The target was a DUF4902 domain-containing protein from Brevundimonas, possibly a single domain of it.

Target sequence: MSTSAASLARLIAGELSVLTDDSVKLAVLNGLVDPRPITLDWEYGTPGQQFEGWVVFDHEAQSDTLIVYCEHGFGPLSPWGLVFATPRQGSRSMGMDSGWFRSFMEAFWDSHAATLLAESGQAESR

Starting binder, a 120-residue nanobody (VHH): EVQLVESGGGLVQPGRSLTLSCAASGFIIRFGAMGWYRQAPGKQRELVAAIMEIVTAYIDSVRGRFTISRDNAKNSIYLQMNSLRPEDTALYYCARLGALLFGEDSEDYWGQGTQVTVSS

Co-folded model of the target and the binder:
Amino acid sequence: MSTSAASLARLIAGELSVLTDDSVKLAVLNGLVDPRPITLDWEYGTPGQQFEGWVVFDHEAQSDTLIVYCEHGFGPLSPWGLVFATPRQGSRSMGMDSGWFRSFMEAFWDSHAATLLAESGQAESR
Amino acid sequence: EVQLVESGGGLVQPGRSLTLSCAASGFIIRFGAMGWYRQAPGKQRELVAAIMEIVTAYIDSVRGRFTISRDNAKNSIYLQMNSLRPEDTALYYCARLGALLFGEDSEDYWGQGTQVTVSS
Repeated sequence: MSTSAASLARLIAGELSVLTDDSVKLAVLNGLVDPRPITLDWEYGTPGQQFEGWVVFDHEAQSDTLIVYCEHGFGPLSPWGLVFATPRQGSRSMGMDSGWFRSFMEAFWDSHAATLLAESGQAESR
Repeated sequence: EVQLVESGGGLVQPGRSLTLSCAASGFIIRFGAMGWYRQAPGKQRELVAAIMEIVTAYIDSVRGRFTISRDNAKNSIYLQMNSLRPEDTALYYCARLGALLFGEDSEDYWGQGTQVTVSS
């Protein structure tokens, strides 16, 4: 893995720095973790195939989801994954029940954390 | 052993300023998100300010009055609190935000806090 925890923190900070809505920033910051290694199960390929990635956002207690970074599998153009923390009904971490995005914020906006923020009336602050 | 020590609270009149400090040991704050929470009597604990890298964020009621900052060499964060109001009265805690997410409330790894009381 060529990506470091420091480089991921900087990529995410870069995306946050252009946001003007502090309620969105606070929701993101409240879920961010120091990037930690994770082994991701690849659904499509050799049985049992896995890739190494990083957990960067942890919403496990609230919605059993994580945002992860992995350049393998779906490829380096969509390296931000919204995945379940606990496998469900035979699912793989990198499979049909996951979403993969070009940016961290795209993954966040598809997450339950963003849904909760929108329901509180804070996600659309202008 | 992870430890966070808050200081700088006190009793002040409305309109005055205070600076809160939080010294961290047992981990390096440079790479994570850190924040200040407050809890007023009879109220839920709320995150009021957060910092990661150069990114800062604040709740609406403190934006423009409070400034969070970080000193990586001292492994510390600060909260500059200007134009204090009686509604800012609370026990203030600093926290490592990532470490707080291992459960619904996050495992509570903050210390005793530092009391800020804004009263005439």

The site lay mainly on helical stretches of the target spanning A5 to S17 and D22 to G31, bordered by the L32–D34 loop and by D58, H59 and Q62. Numbering is sequential along each chain and follows no antibody scheme. All structures and binding outcomes were computed, not measured. Each variant was ranked against the best design so far, called the template.

## Trial 1: A57→Y and G103→Y

The predicted binding call for A57→Y with G103→Y was a loss. Binder A57 in CDR2 had rested against target D22, K25 and L26, while G103 in CDR3 had no lasting contact. The variant could not be placed reliably. Tyrosine was probably too bulky at 57, although the edits were not separated.

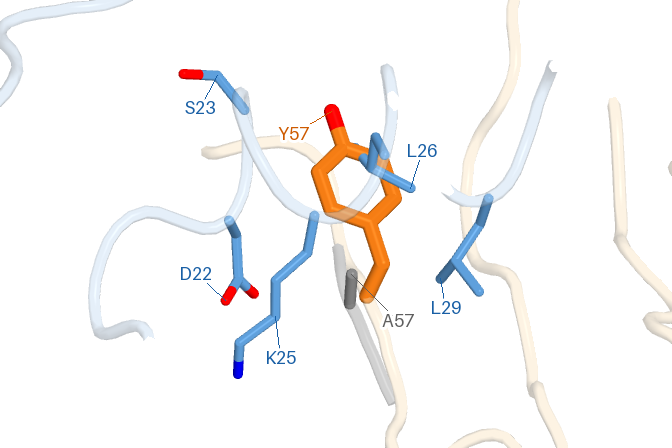
A57→Y laid onto the template's pose, with the old side chain gray, the new one orange and target D22, S23, K25, L26 and L29 blue. The close-ups each come from a single predicted structure, whose polar contacts are dashed; the discussion ignores those that don't recur across predictions.

## Trial 2: G32→K and L97→A

With G32→K and L97→A, predicted binding was enhanced, and this variant became the template. In CDR1, G32 had only grazed target D34, whereas K32 formed a salt bridge with it. In CDR3, A97 kept leucine's contact with target L29. Binder G98 gained a backbone hydrogen bond to target N30 as framework Y37 lost its bond there, and binder F102 settled against target V33 and D58. Charge pairing, a closer fit of CDR3, or both may have helped.

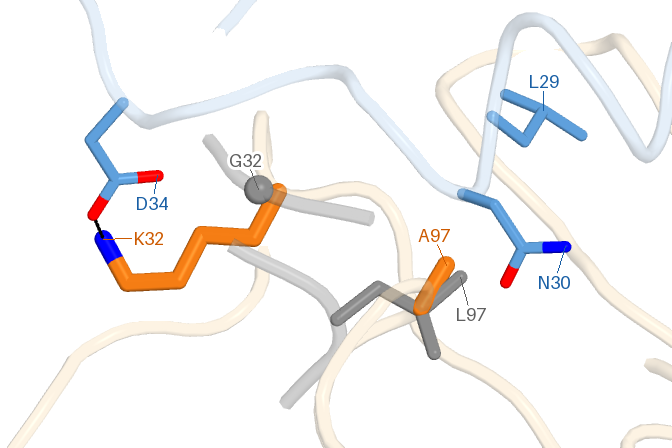
L97→A and G32→K beside target L29, N30 and D34.

## Trial 3: A97→K

The A97→K variant was expected to bind far more weakly than the template. Alanine had lain against target L29, and with lysine no dependable pose emerged. Since leucine had fitted here earlier, burying a charge beside a nonpolar residue was a likelier cause than size alone.

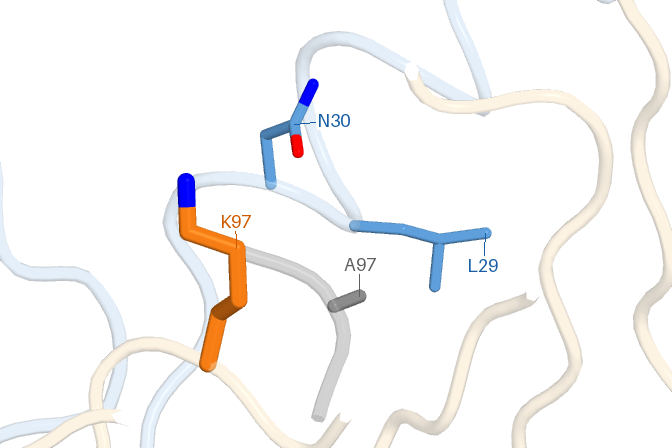
A97→K laid onto the template's pose, near target L29 and N30.

## Trial 4: Y58→N and F102→H

In the model, Y58→N with F102→H seemed to strongly disfavor complex formation. Binder Y58 had hydrogen-bonded to target D22 through its backbone, and binder F102 had covered target V33 and D58. The new pose was uncertain. Histidine, being more polar, may have suited the valine poorly, but an effect of asparagine on the shape of CDR2 was also possible.

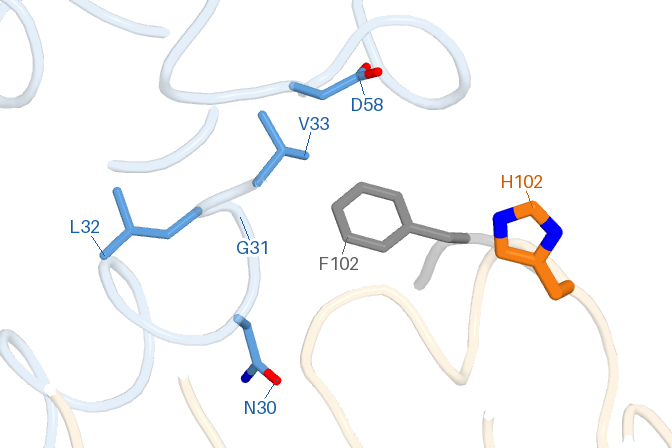
F102→H laid onto the template's pose, near target N30 to V33 and D58.

## Trial 5: A33→W

Introducing A33→W gave a steep decline in predicted binding. This CDR1 alanine had only brushed target L29, and the variant had no trustworthy placement. Light contact apparently did not mean there was room for an indole ring.

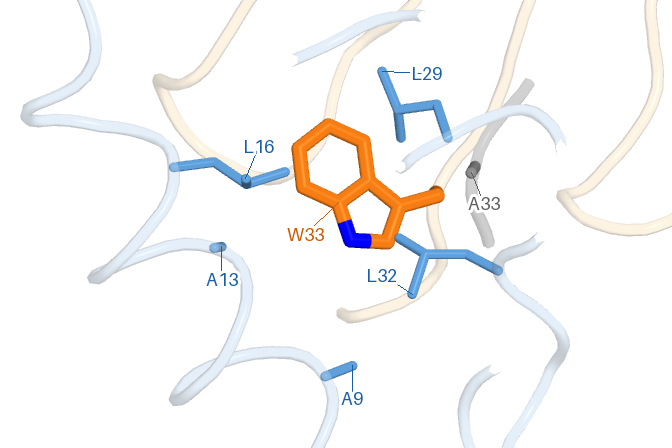
A33→W among target A9, A13, L16, L29 and L32.

## Trial 6: G98→D and L101→M

With G98→D and L101→M on the binder, computed affinity decreased. The backbone hydrogen bond from G98 to target N30 disappeared, and aspartate merely skimmed target N30, L32 and V33. Binder residue 101 shifted from target Q62 to N30 and G31. A carboxylate may have been unwelcome beside that nonpolar part of the loop, though either edit could have been responsible.

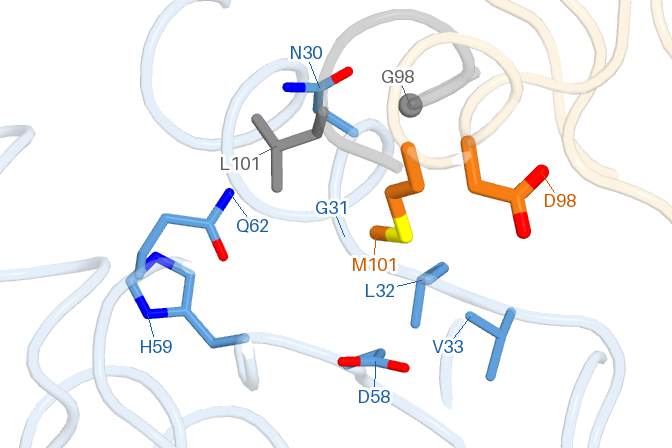
L101→M and G98→D beside target N30 to V33, D58, H59 and Q62.

## Trial 7: I54→E

The predicted call for I54→E was a gain, and the edit was carried forward. Neither residue at this CDR2 position held a steady contact with the target, and binder K32 lost its packing against target D34. The contacts did not explain the gain.

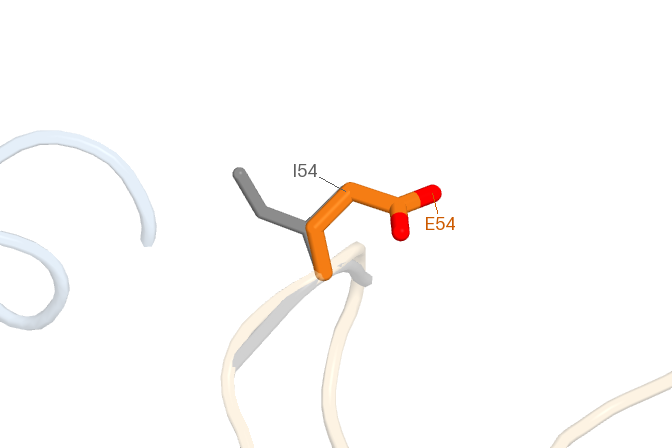
I54→E, with no target residue near enough to be drawn.

## Trial 8: R96→K and G98→S

With R96→K and G98→S, modelled binding was roughly preserved, and the template stayed as it was. Lysine kept arginine's salt bridge to target D34, and binder K32 packed against that aspartate again. Serine lost glycine's hydrogen bond and only grazed target L29, N30 and L32, suggesting that the bond was dispensable when residue 98 stayed small.

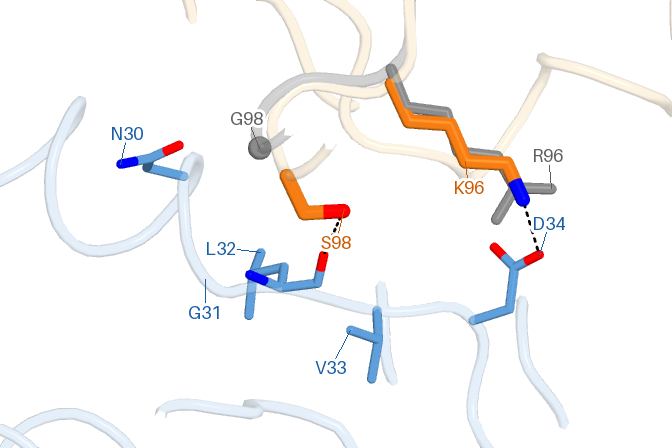
G98→S and R96→K beside target N30 to D34.

## Trial 9: I28→S and M52→L

The variant with I28→S and M52→L was expected to bind more tightly, and it became the template. Binder residue 28 made no steady contact before or after. In CDR2, M52 had touched target I12, A13, L29 and L32, and leucine kept all but L32, while binder F31 gained contact with target A5. The less flexible leucine may have fitted this hydrophobic patch better, but its contribution was not isolated.

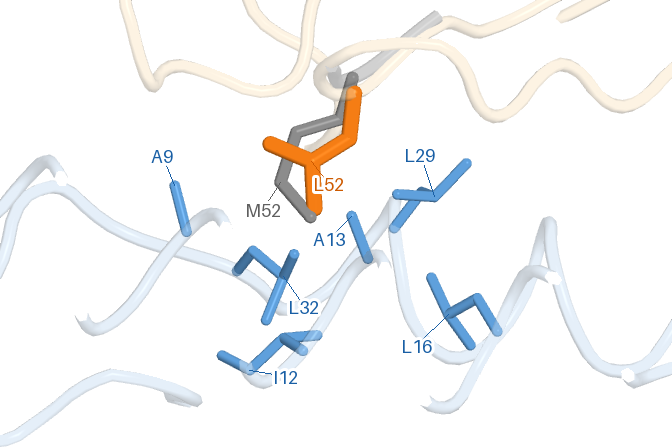
M52→L among target A9, I12, A13, L16, L29 and L32.

## Trial 10: L52→D and V55→Q

Relative to the template, L52→D with V55→Q was predicted to strongly disfavor the complex. Binder L52 had nestled against target I12, A13 and L29, and binder V55 against target A13, L16 and S17. No reliable pose remained. Both edits put polar groups on a largely nonpolar surface, where they would presumably shed water with little in return.

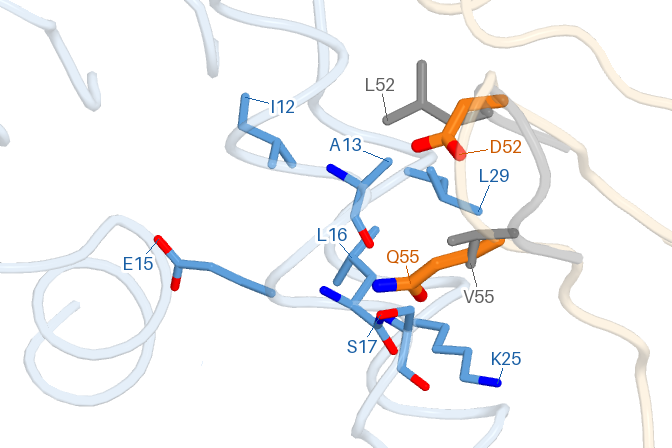
L52→D and V55→Q laid onto the template's pose, near target I12, A13, L16, S17 and L29.

## Trial 11: L101→I

Introducing L101→I gave no clear shift in predicted binding, so leucine was retained. Both isomers lay against target N30 and Q62, although binder A33 lost its packing with target L29. This edge of the site seemed tolerant of altered branching.

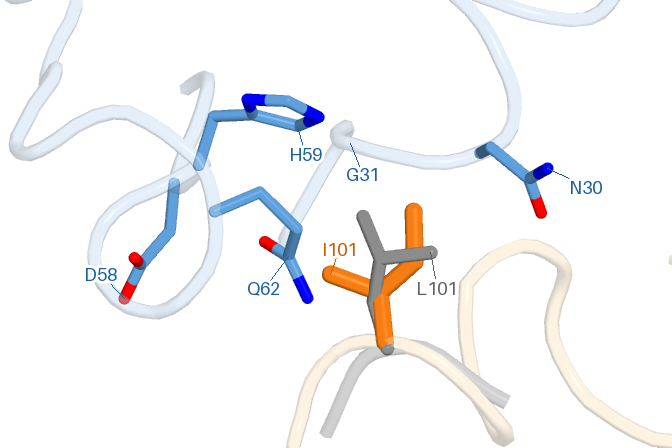
L101→I beside target N30, G31, D58, H59 and Q62.

## Trial 12: A50→R and A57→N

With A50→R and A57→N, computed affinity fell far below the template's. Binder A50 had sat against target L29, and binder A57 against target D22, K25 and L26. The variant could not be positioned with confidence. Larger polar side chains probably crowded the close approach of CDR2 to this helix.

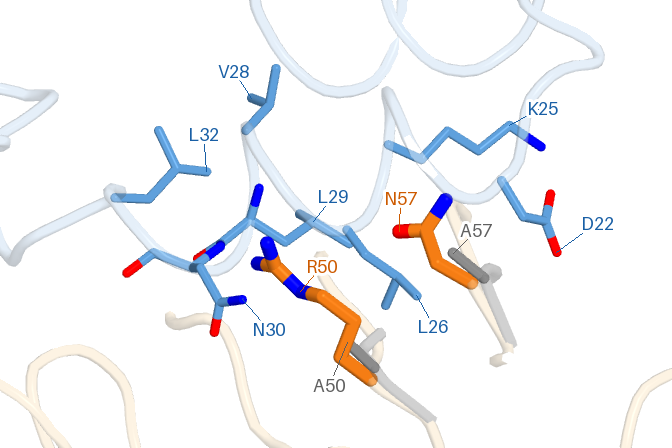
A50→R and A57→N laid onto the template's pose, near target D22, K25, L26 and L29.

## Trial 13: L52→I and I59→L

The predicted call for L52→I with I59→L was a loss. Isoleucine at 52 kept target A13 and L29 but traded I12 for A9, while either residue at 59 scarcely reached target L26. Binder F31 lost its packing with target A5 and A9, as did binder A33 with target L29, and framework Y37 and L47 engaged target N30. Branching nearer the backbone at 52 may have tilted the binder, though the edit at 59 could have contributed.

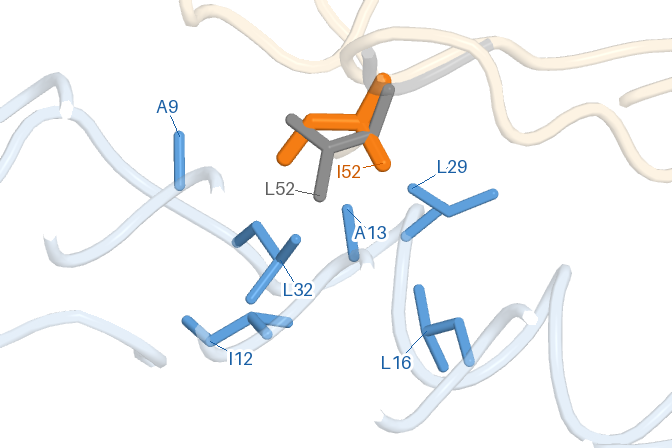
L52→I among target A9, I12, A13, L16, L29 and L32.

## Trial 14: G98→L

With G98→L, modelled binding was diminished. Leucine leaned on target N30 in place of glycine's backbone hydrogen bond, and framework Y37 and L47 also met N30. Meanwhile, CDR1 lost the K32 salt bridge to target D34 and packing with target A5 and A33's partner, target L29. Bulk at 98 seemed to shift the binder at the expense of CDR1.

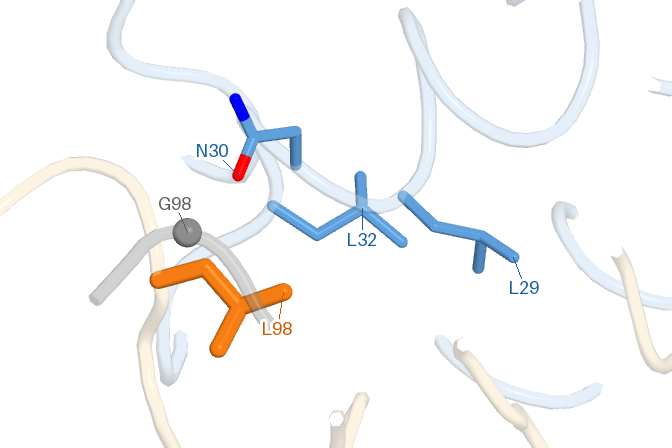
G98→L beside target L29, N30 and L32.

## Trial 15: R30→Q

The R30→Q variant was expected to bind about as tightly as the template and was not kept. Binder R30 in CDR1 had stood near the like charge of target R10, whereas glutamine had no steady contact. Any repulsion between the arginines apparently cost little.

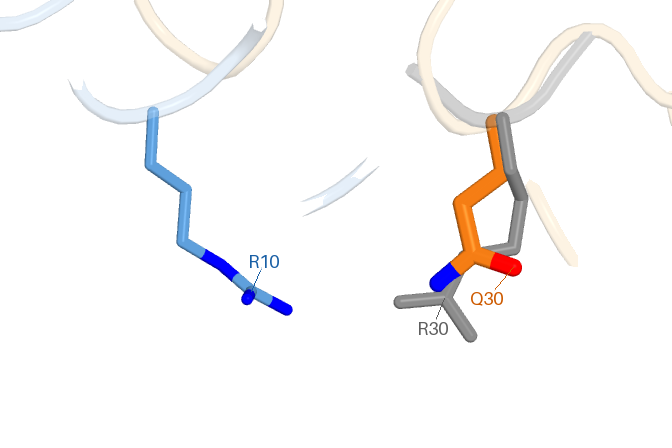
R30→Q near target R10.

## Trial 16: K32→Q and L101→K

In the model, K32→Q with L101→K seemed to disfavor complex formation. Glutamine replaced the salt bridge to target D34 with a hydrogen bond. Lysine at 101 gave up leucine's packing with target N30 and Q62 and only skimmed target G31, V33 and D58. Binder F31, A33 and A97 also lost contacts, while framework L47 gained one. The missing charge pair and the looser packing were both plausible causes.

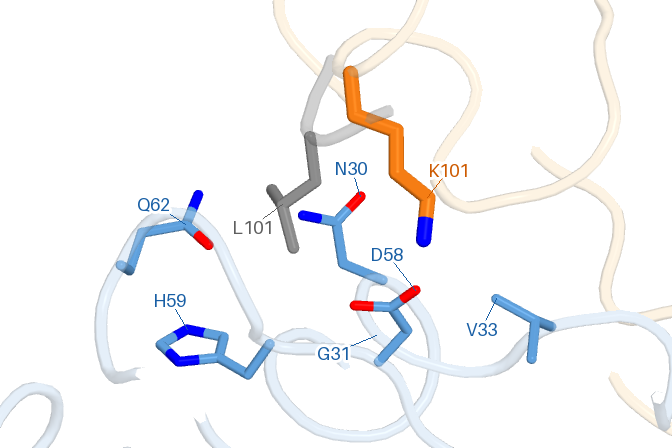
L101→K beside target N30, G31, V33, D58, H59 and Q62.

## Trial 17: E54→D and E104→R

Introducing E54→D and E104→R left predicted binding about level, and the template was unchanged. Neither binder position made steady contact with the target before or after, which may be why even a charge reversal in CDR3 was tolerated.

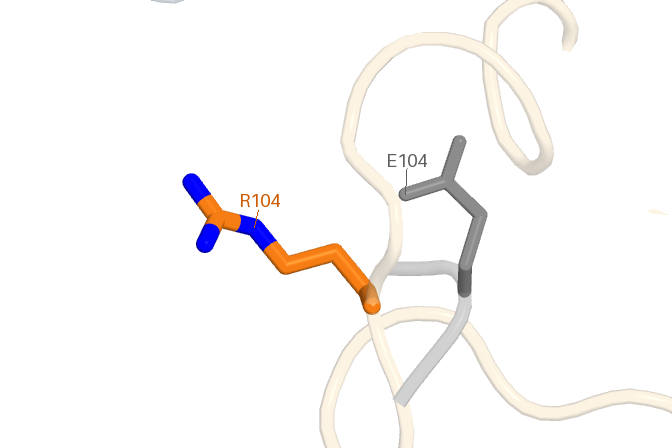
E104→R, with no target residue near enough to be drawn.

## The best design and what the predictions favored

The best design was the template from trial 9: EVQLVESGGGLVQPGRSLTLSCAASGFSIRFKAMGWYRQAPGKQRELVAAILEEVTAYIDSVRGRFTISRDNAKNSIYLQMNSLRPEDTALYYCARAGALLFGEDSEDYWGQGTQVTVSS

It carried I28→S, G32→K, M52→L, I54→E and L97→A. Its interface was modelled with confidence, and its predicted binding ranked far above that of the start.

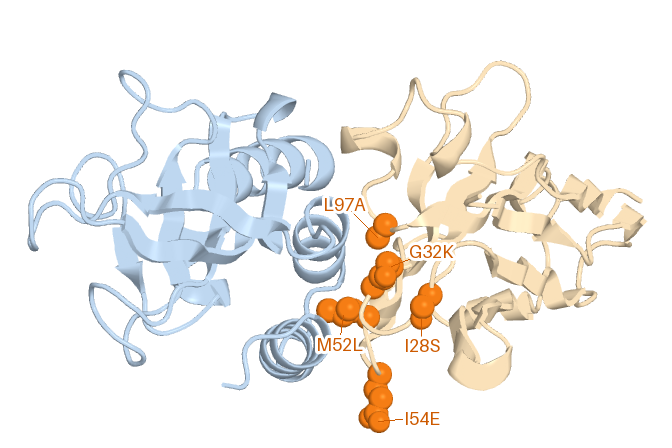
The final complex, with the target pale blue, the binder pale orange and the side chains that differ from the start as orange spheres.

The predictions favored a close, nonpolar fit around target L29 and the neighboring helix bearing I12, A13 and L16. On the binder, that meant leucine at 52, valine at 55 and alanines at 33, 50, 57 and 97, with F31 covering target A5, A6 and A9. In CDR3, they favored glycine or serine at 98, leucine or isoleucine at 101, and keeping F102 against target V33. Positive side chains met the flanking acids, with binder K32 pairing with target D34 and the unedited framework R63 with target D22. Several of these preferences rested on paired edits and remained inferences.

The changes to avoid were added bulk at binder positions 33, 50, 57 and 98, and charged or polar groups facing the hydrophobic center from 50, 52, 55 and 97.